TsaE is a bacterial protein that helps make threonylcarbamoyladenosine, a modified tRNA nucleoside. This version comes from the Terrabacteria group, and the sequence may cover only one domain. The site lay mainly on helices near its two ends, facing a 65-residue minibinder with two helices.

Target sequence: MQLTTETEEETKTLAEGLAVALEAGDIISLTGDLGAGKTRFVQGLADGLGIKKPVTSPTFTIIKQYDDGRLPLYHFDVYRLNGPSDLRALGYEEYFFGDGITVIEWGDKINDLLPPDHLTIEFHRTTESVNRRTLVFTSRGQRSEQLKKVLEHE

Starting binder: GLSEIEIELIKLFIRLKIDLRKSFKEWKEQNPDVSEEDEEEFDEFMQNLSIIFYKFLKELREAQQ

This is the structural model for those sequences.
């Protein structure tokens, strides 16, 4: 399933809307090149959860937690990691299997660690427009399929 | 999990938010005096709308019990 957004604001708005469907234990893996819209999507999720703090990618700290919304948001950026073993050393299980929502930028670098039920969103740029993005949604498991369904158009 | 009714309501809500964002963008393009404060007010409205909708979904889920 795929969607097209024409602006960064639309990407945030899509995520803000999706956030009303989120429940504890949901895992979202984000993939795509630098500047493709991953962090904008996380900002939208945070807004929809009611998080008031500014949301930025934790590229150097790897993990950042936000607790001022409806649910805890565990924001990962694994760009700087070499693979799953680096993340194991950080004790990722407390977040993935915890009481909040986990969102992983560059999540394809740690596929082996993703729980069986997760939603993957691939962000693609287009050659026709600097601002247009194509988002490709892949669900794995019943819960992520329901999350994908709320984004489907007739 | 989400019920079928909840899924359909959330789908419509997401479409509504996207259409509102597009309408605001078109309005900005036609109105060069739109300020940063106007954009902040719109963003706040959009966030409040999601909060209200979530409360509605929570009440709907409770009524299904």
């Amino acid at each position: 399933m795929q969607l097209t957004t024409e602006t960064e604001e639309e990407t945030k708005t899509l995520a803000e809307g999706l956030a009303v469907a989120l429940e504890a234990g949901d895992i979202i893996s984000l993939t795509g090149d630098l500047g493709a819209g991953k962090t904008r999507f996380v900002q939208g999720l945070a807004d929809g959860l009611g998080i008031k703090k500014p949301v930025t990618s934790p590229t150097f700290t790897i993990i950042k937690q936000y607790d001022d919304g409806r649910l805890p948001l565990y924001h990962f950026d694994v760009y700087r990691l070499n693979g799953p073993s680096d993340l194991r050393a950080l004790g990722y299980e407390e977040y993935f299997f915890g009481d909040g929502i986990t969102v992983i930028e560059w999540g394809d670098k740690i596929n082996d660690l993703l729980p069986p039920d997760h939603l993957t969103i691939e962000f693609h740029r287009t050659t026709e427009s600097v601002n247009r993005r194509t988002l490709v949604f892949t669900s794995r498991g019943q819960r992520s399929e329901q999350l994908k369904k709320v984004l489907e158009h007739e | 999990g989400l019920s079928e009714i909840e899924i359909e309501l959330i789908k419509l809500f997401i479409r509504l938010k996207i259409d509102l964002r597009k309408s605001f963008k078109e309005w900005k393009e036609q109105n060069p005096d739109v300020s940063e404060e106007d954009e902040e007010e719109f963003d706040e409205f959009m966030q409040n709308l999601s909060i209200i909708f979530y409360k509605f979904l929570k009440e709907l889920r409770e009524a299904q019990q």

All structures and binding effects here were computed, and none were measured. Each round made replacements in the binder's parent sequence, meaning the best design up to that point.

## Round 1: Ser50Val

Ser50, in the binder's second helix, only grazed the target's Glu16 and Val20. With Ser50Val, the predicted interface was better than that of the parent sequence. Valine packed against the target's Glu16 and Gly48, so its branched, nonpolar side chain probably filled space that serine had left open. The replacement was carried forward.

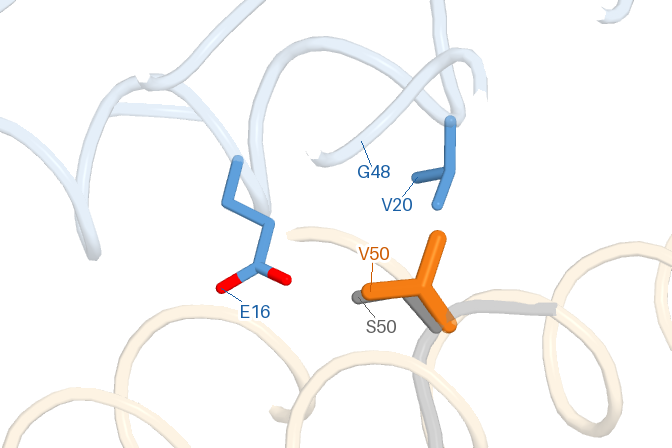
Ser50Val beside the target's Glu16, Val20 and Gly48, with the old side chain gray, the new one orange and target residues blue. These views use one predicted model apiece and draw its polar contacts as dashes; a bond that most other predictions lack is treated as absent in the text.

## Round 2: Ile7Gln

Ile7, in the first helix, rested on the target's Gln146, Lys149 and Val150. Introducing Ile7Gln was predicted to lower binding sharply. Glutamine kept only Val150, and although the binder's Arg15 gained contact with the target's His153, a polar amide was probably a poor substitute for isoleucine's hydrocarbon surface.

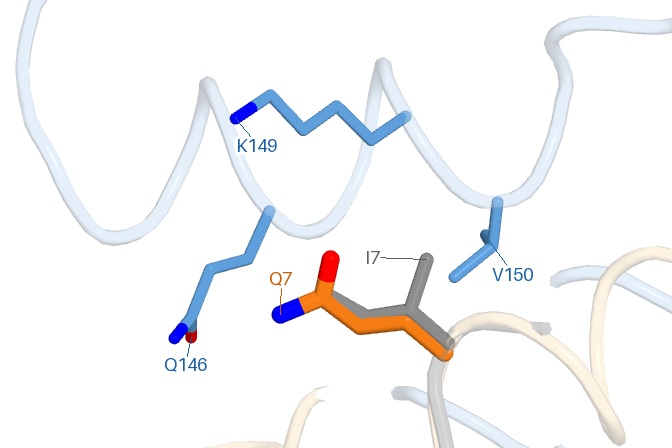
Ile7Gln with the target's Gln146, Lys149 and Val150.

## Round 3: Ile14Ser and Arg15Tyr

In the first helix, Ile14 sat against the target's Gly17 and Val150, while Arg15 hydrogen-bonded to the backbone of its His153. The variant with Ile14Ser and Arg15Tyr had far lower predicted affinity than the parent sequence. It could not be placed reliably on the target. Losing isoleucine's nonpolar bulk was a plausible cause, but either replacement could have contributed.

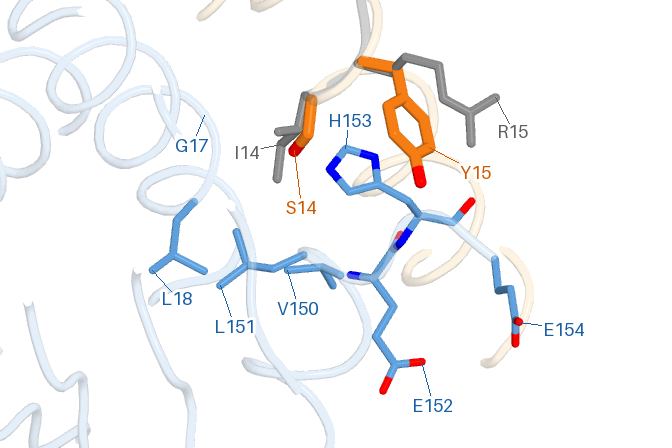
Ile14Ser and Arg15Tyr overlaid on the parent's pose, near the target's Gly17, Val150 and His153.

## Round 4: Gly1His and Lys11Ala

Gly1, at the binder's tip, brushed the target's Glu23, Arg143 and Gln146. Lys11, in the first helix, lay against its Lys149, Val150 and Glu152. With Gly1His and Lys11Ala, the modelled interface was about as good as the parent's. His1 made a backbone hydrogen bond to the target's Glu23, and Ala11 retained only Val150. Either both effects were small or they cancelled.

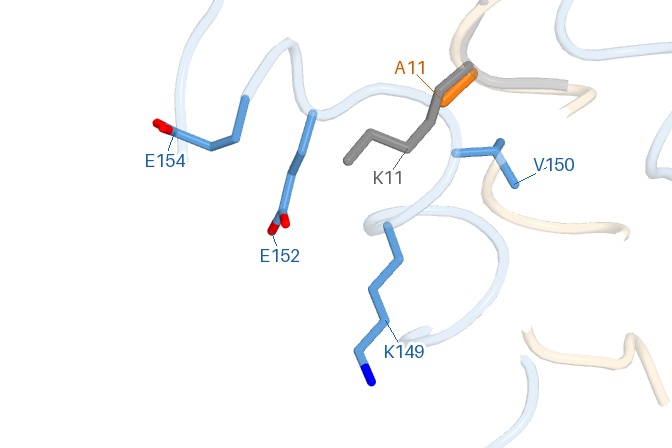
Lys11Ala with the target's Lys149, Val150 and Glu152.

## Round 5: Ile14Leu

Ile14Leu on its own changed the shape of the side chain touching the target's Gly17 and Val150. It was predicted to weaken binding greatly. Leucine met the target's Leu14, Gly17 and Leu151 but left Val150. The binder's Ile10 and Tyr54 also lost the target's Val20, and its Lys11 lost Glu152. Leucine branches farther from the backbone than isoleucine, which may have unsettled a close fit.

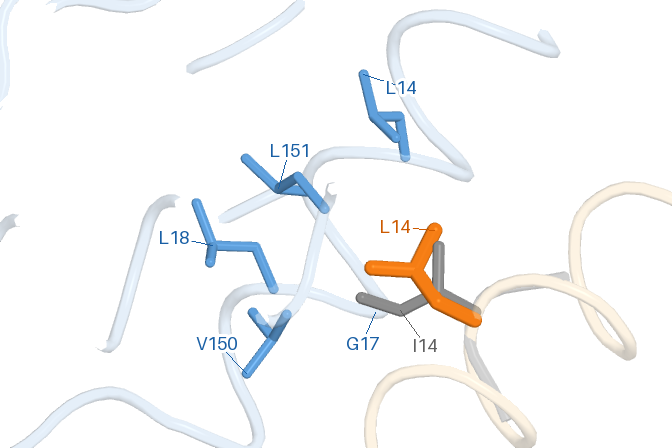
Ile14Leu among the target's Leu14, Gly17, Val150 and Leu151.

## Round 6: Gln30Arg

Gln30, late in the first helix, had no lasting contact with the target. The Gln30Arg variant's predicted affinity was similar to the parent's. Arginine found no partner either, so the added charge was probably too distant to matter.

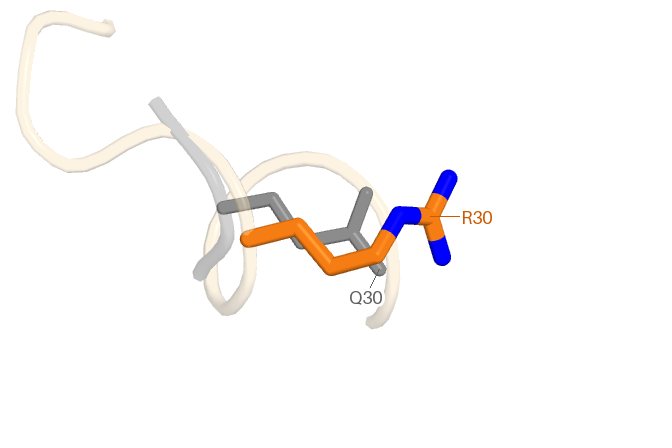
Gln30Arg, with no target residue close enough to draw.

## Round 7: Gln47Arg

Gln47, in the second helix, lightly touched the target's Glu16, Asp47 and Lys52. Gln47Arg gave a computed interface roughly equal to the parent's. Arginine only skimmed Glu16, and the binder's Arg21 lost the target's Glu10. Despite nearby acidic groups, no salt bridge formed at the new arginine, which may explain the lack of gain.

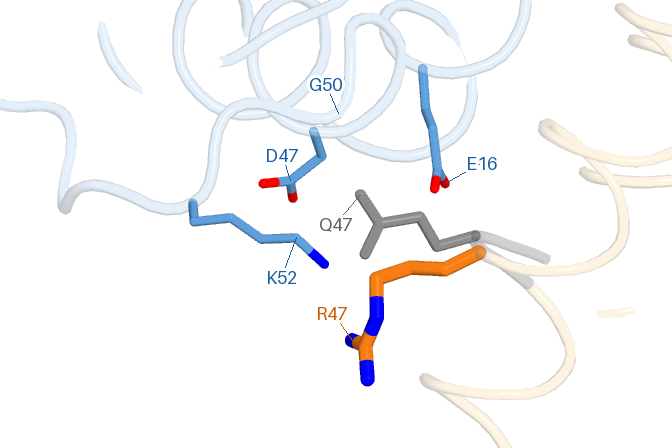
Gln47Arg near the target's Glu16, Asp47 and Lys52.

## Round 8: Lys11Ala

Lys11Ala alone shortened the side chain lying along the target's Lys149, Val150 and Glu152. It was expected to leave binding intact. Alanine kept Val150, while the binder's Arg15 packed against and hydrogen-bonded to the target's His153, and its Tyr54 lost Val20. Lysine's long reach appeared dispensable.

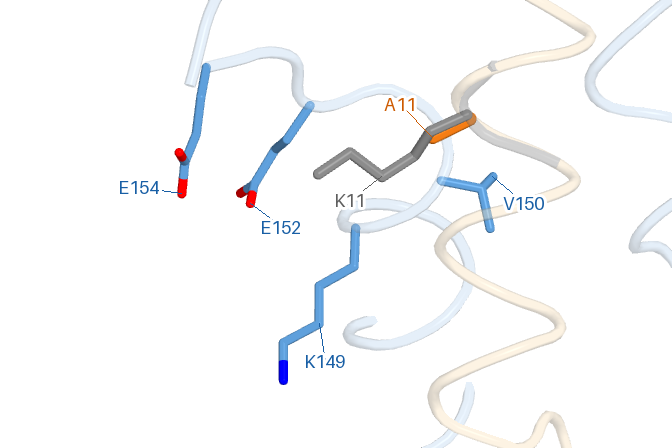
Lys11Ala beside the target's Lys149, Val150 and Glu152.

## Round 9: Gly1His and Ile52Ala

Gly1 grazed the target's Glu23, Arg143 and Gln146, whereas Ile52, in the second helix, had no stable partner on it. Combining Gly1His and Ile52Ala gave lower predicted affinity than the parent sequence. His1 made only glancing contacts, Ala52 made none, and the binder's Arg21 lost the target's Glu10. These changes offered no clear explanation, though Ile52 may have supported the binder's own fold.

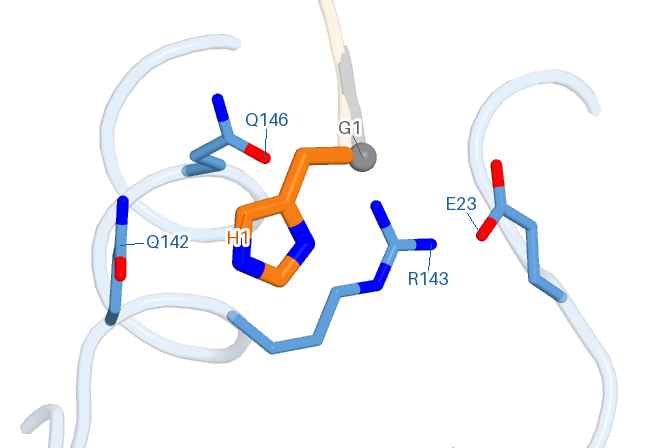
Gly1His near the target's Glu23, Gln142, Arg143 and Gln146.

## Round 10: Lys17Gln and Lys25Thr

In the first helix, Lys17 lay across the target's Thr13, Glu16 and Gly17, forming a salt bridge with Glu16, while Lys25 touched its Thr7. With Lys17Gln and Lys25Thr, the predicted interface was worse than the parent's.

Gln17 made only a hydrogen bond to Glu16, and Thr25 lost touch with the target. The binder's Arg21 gained salt bridges to the target's Glu9 and Glu16, but its Ile10, Lys11 and Ile18 all shed packing contacts. Losing Lys17's charge and packing may have mattered, though neither replacement was tested alone.

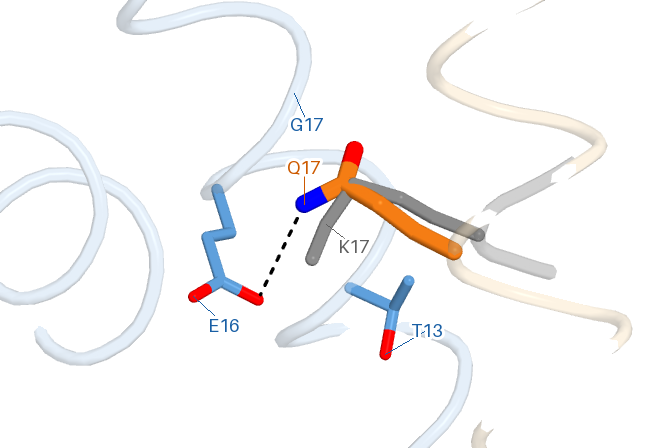
Lys17Gln with the target's Thr13, Glu16 and Gly17.

## Round 11: Ile18Leu and Lys25Glu

Ile18, midway along the first helix, rested on the target's Thr13 and Leu14, and Lys25 touched its Thr7. Introducing Ile18Leu and Lys25Glu was predicted to raise binding. Leu18 kept the same partners, Glu25 just brushed the target's Glu9, and the binder's Lys22 lost the target's Glu10. The contacts did not explain the gain, and neither replacement could be credited alone. Both joined Val50 in the parent sequence.

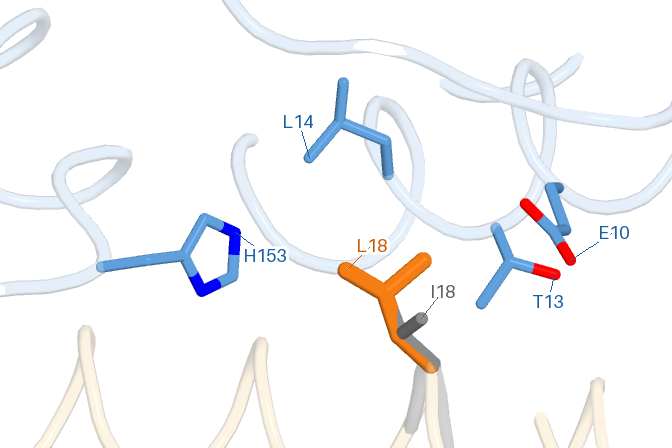
Ile18Leu with the target's Glu10, Thr13, Leu14 and His153.

## Round 12: Ser23Gly

The binder's Ser23, in the first helix, made no persistent target contact. The Ser23Gly variant was similar to the new parent in predicted affinity. Glycine also stayed clear, while the binder's Lys22 regained the target's Glu10. Glycine can loosen a helix, but no cost was apparent here.

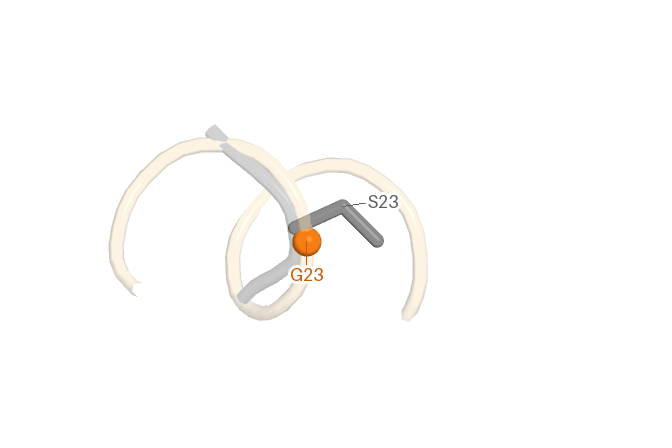
Ser23Gly, with no target residue near enough to show.

## Round 13: Ile10Asn and Lys17Ile

Ile10, in the first helix, nestled against the target's Val20, Ala21 and Val150, while Lys17 covered its Thr13, Glu16 and Gly17. With Ile10Asn and Lys17Ile, the modelled interface was far worse than the parent's. No dependable binding arrangement emerged. Putting an amide on a nonpolar patch and removing the salt bridge to Glu16 could each have hurt.

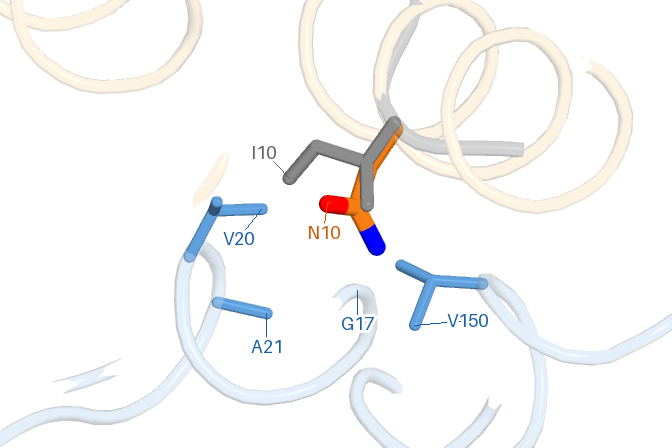
Ile10Asn superimposed on the parent's pose, near the target's Gly17, Val20, Ala21 and Val150.

## Round 14: Lys11Ala

Lys11Ala returned in the current parent, where lysine touched the target's Lys149 and Val150. It was predicted to leave binding about unchanged. Alanine held Val150, and the binder's Leu57 lost the target's Val20. Again, a short side chain seemed sufficient.

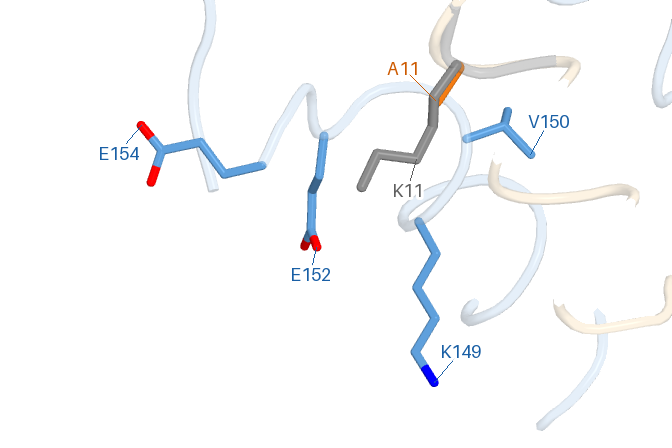
Lys11Ala facing the target's Lys149 and Val150.

## Round 15: Lys11Ala and Ile51His

Lys11 lay on the target's Lys149 and Val150, while Ile51, in the second helix, had no regular target partner. The variant with Lys11Ala and Ile51His roughly matched the parent's predicted affinity. The contacts shifted as in the previous round, and His51 stayed off the target, suggesting it added little.

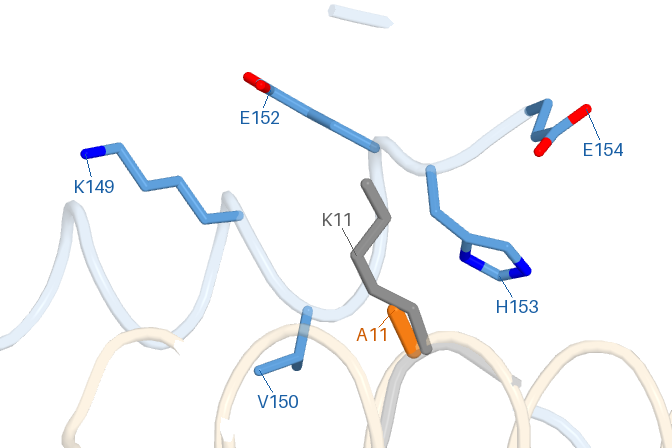
Lys11Ala near the target's Lys149, Val150, Glu152 and His153.

## Round 16: Asp38Glu

Asp38, early in the second helix, lay outside the interface. Asp38Glu gave a computed interface on a par with the parent's. Glutamate kept the charge and made no steady target contact, so its extra length probably went unused.

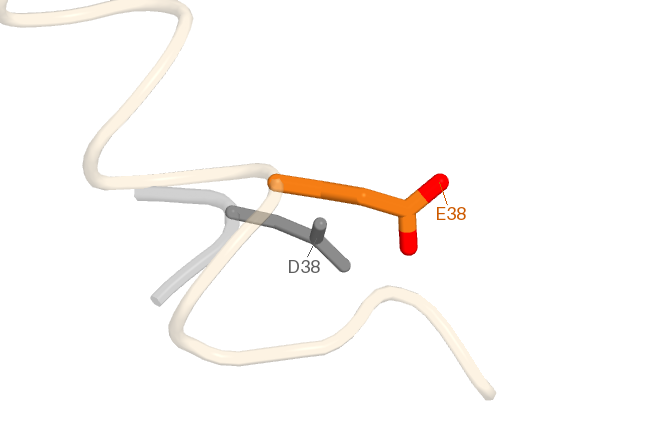
Asp38Glu, with no target residue within drawing range.

## Round 17: Gly1His

Gly1His alone altered the tip that skimmed the target's Glu23, Arg143 and Gln146. It was expected to leave binding much as it was. His1 formed a backbone hydrogen bond to Glu23, probably worth little at an exposed chain end. This result also pointed toward Ile52Ala in round 9, although the parent had since changed.

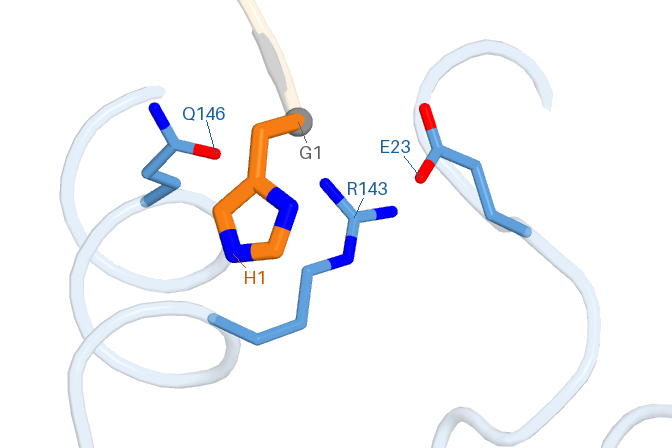
Gly1His with the target's Glu23, Arg143 and Gln146.

## What the predictions favored

The best design came from round 11 and carried Ile18Leu, Lys25Glu and Ser50Val. Its modelled interface was confidently placed, and its predicted binding was far better than the starting binder's.

Final binder: GLSEIEIELIKLFIRLKLDLRKSFEEWKEQNPDVSEEDEEEFDEFMQNLVIIFYKFLKELREAQQ

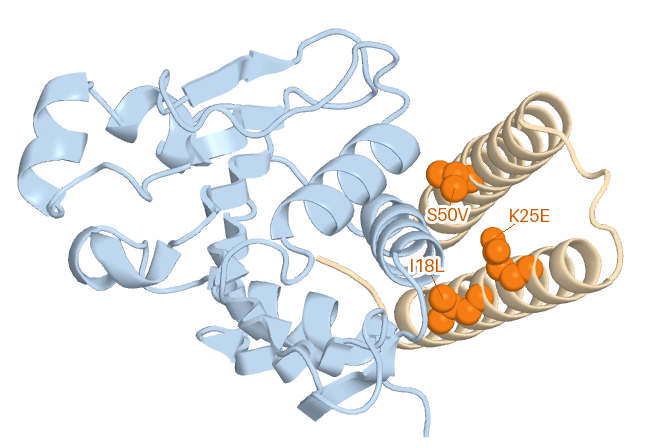
The final complex, with the target pale blue, the binder pale orange and side chains that differ from the start as orange spheres.

The predictions favored nonpolar binder side chains over the target's Gly17, Val20, Ala21 and Val150. The binder's Ile7 and Ile14 had the clearest support, with Ile10 implicated by a paired replacement. Its Phe13, Tyr54 and Leu57 also covered Val20 but were never varied. Valine beat serine at binder position 50, and Leu18 and Glu25 were favored as a pair.

Polar contacts completed the interface: the binder's Lys17 paired with the target's Glu16, and its Arg61 with Glu23. Its untested Arg21 and Tyr54 hydrogen-bonded to the target's Thr13 and Arg70, respectively. Binder positions 1, 11, 23, 30, 38, 47 and 51 tolerated the replacements tried.

The predictions argued against polar side chains at binder positions 7, 10 and 14, and, less firmly, against removing Lys17's charge or shrinking Ile52. At position 14 they favored isoleucine's particular shape, with even leucine a poor substitute.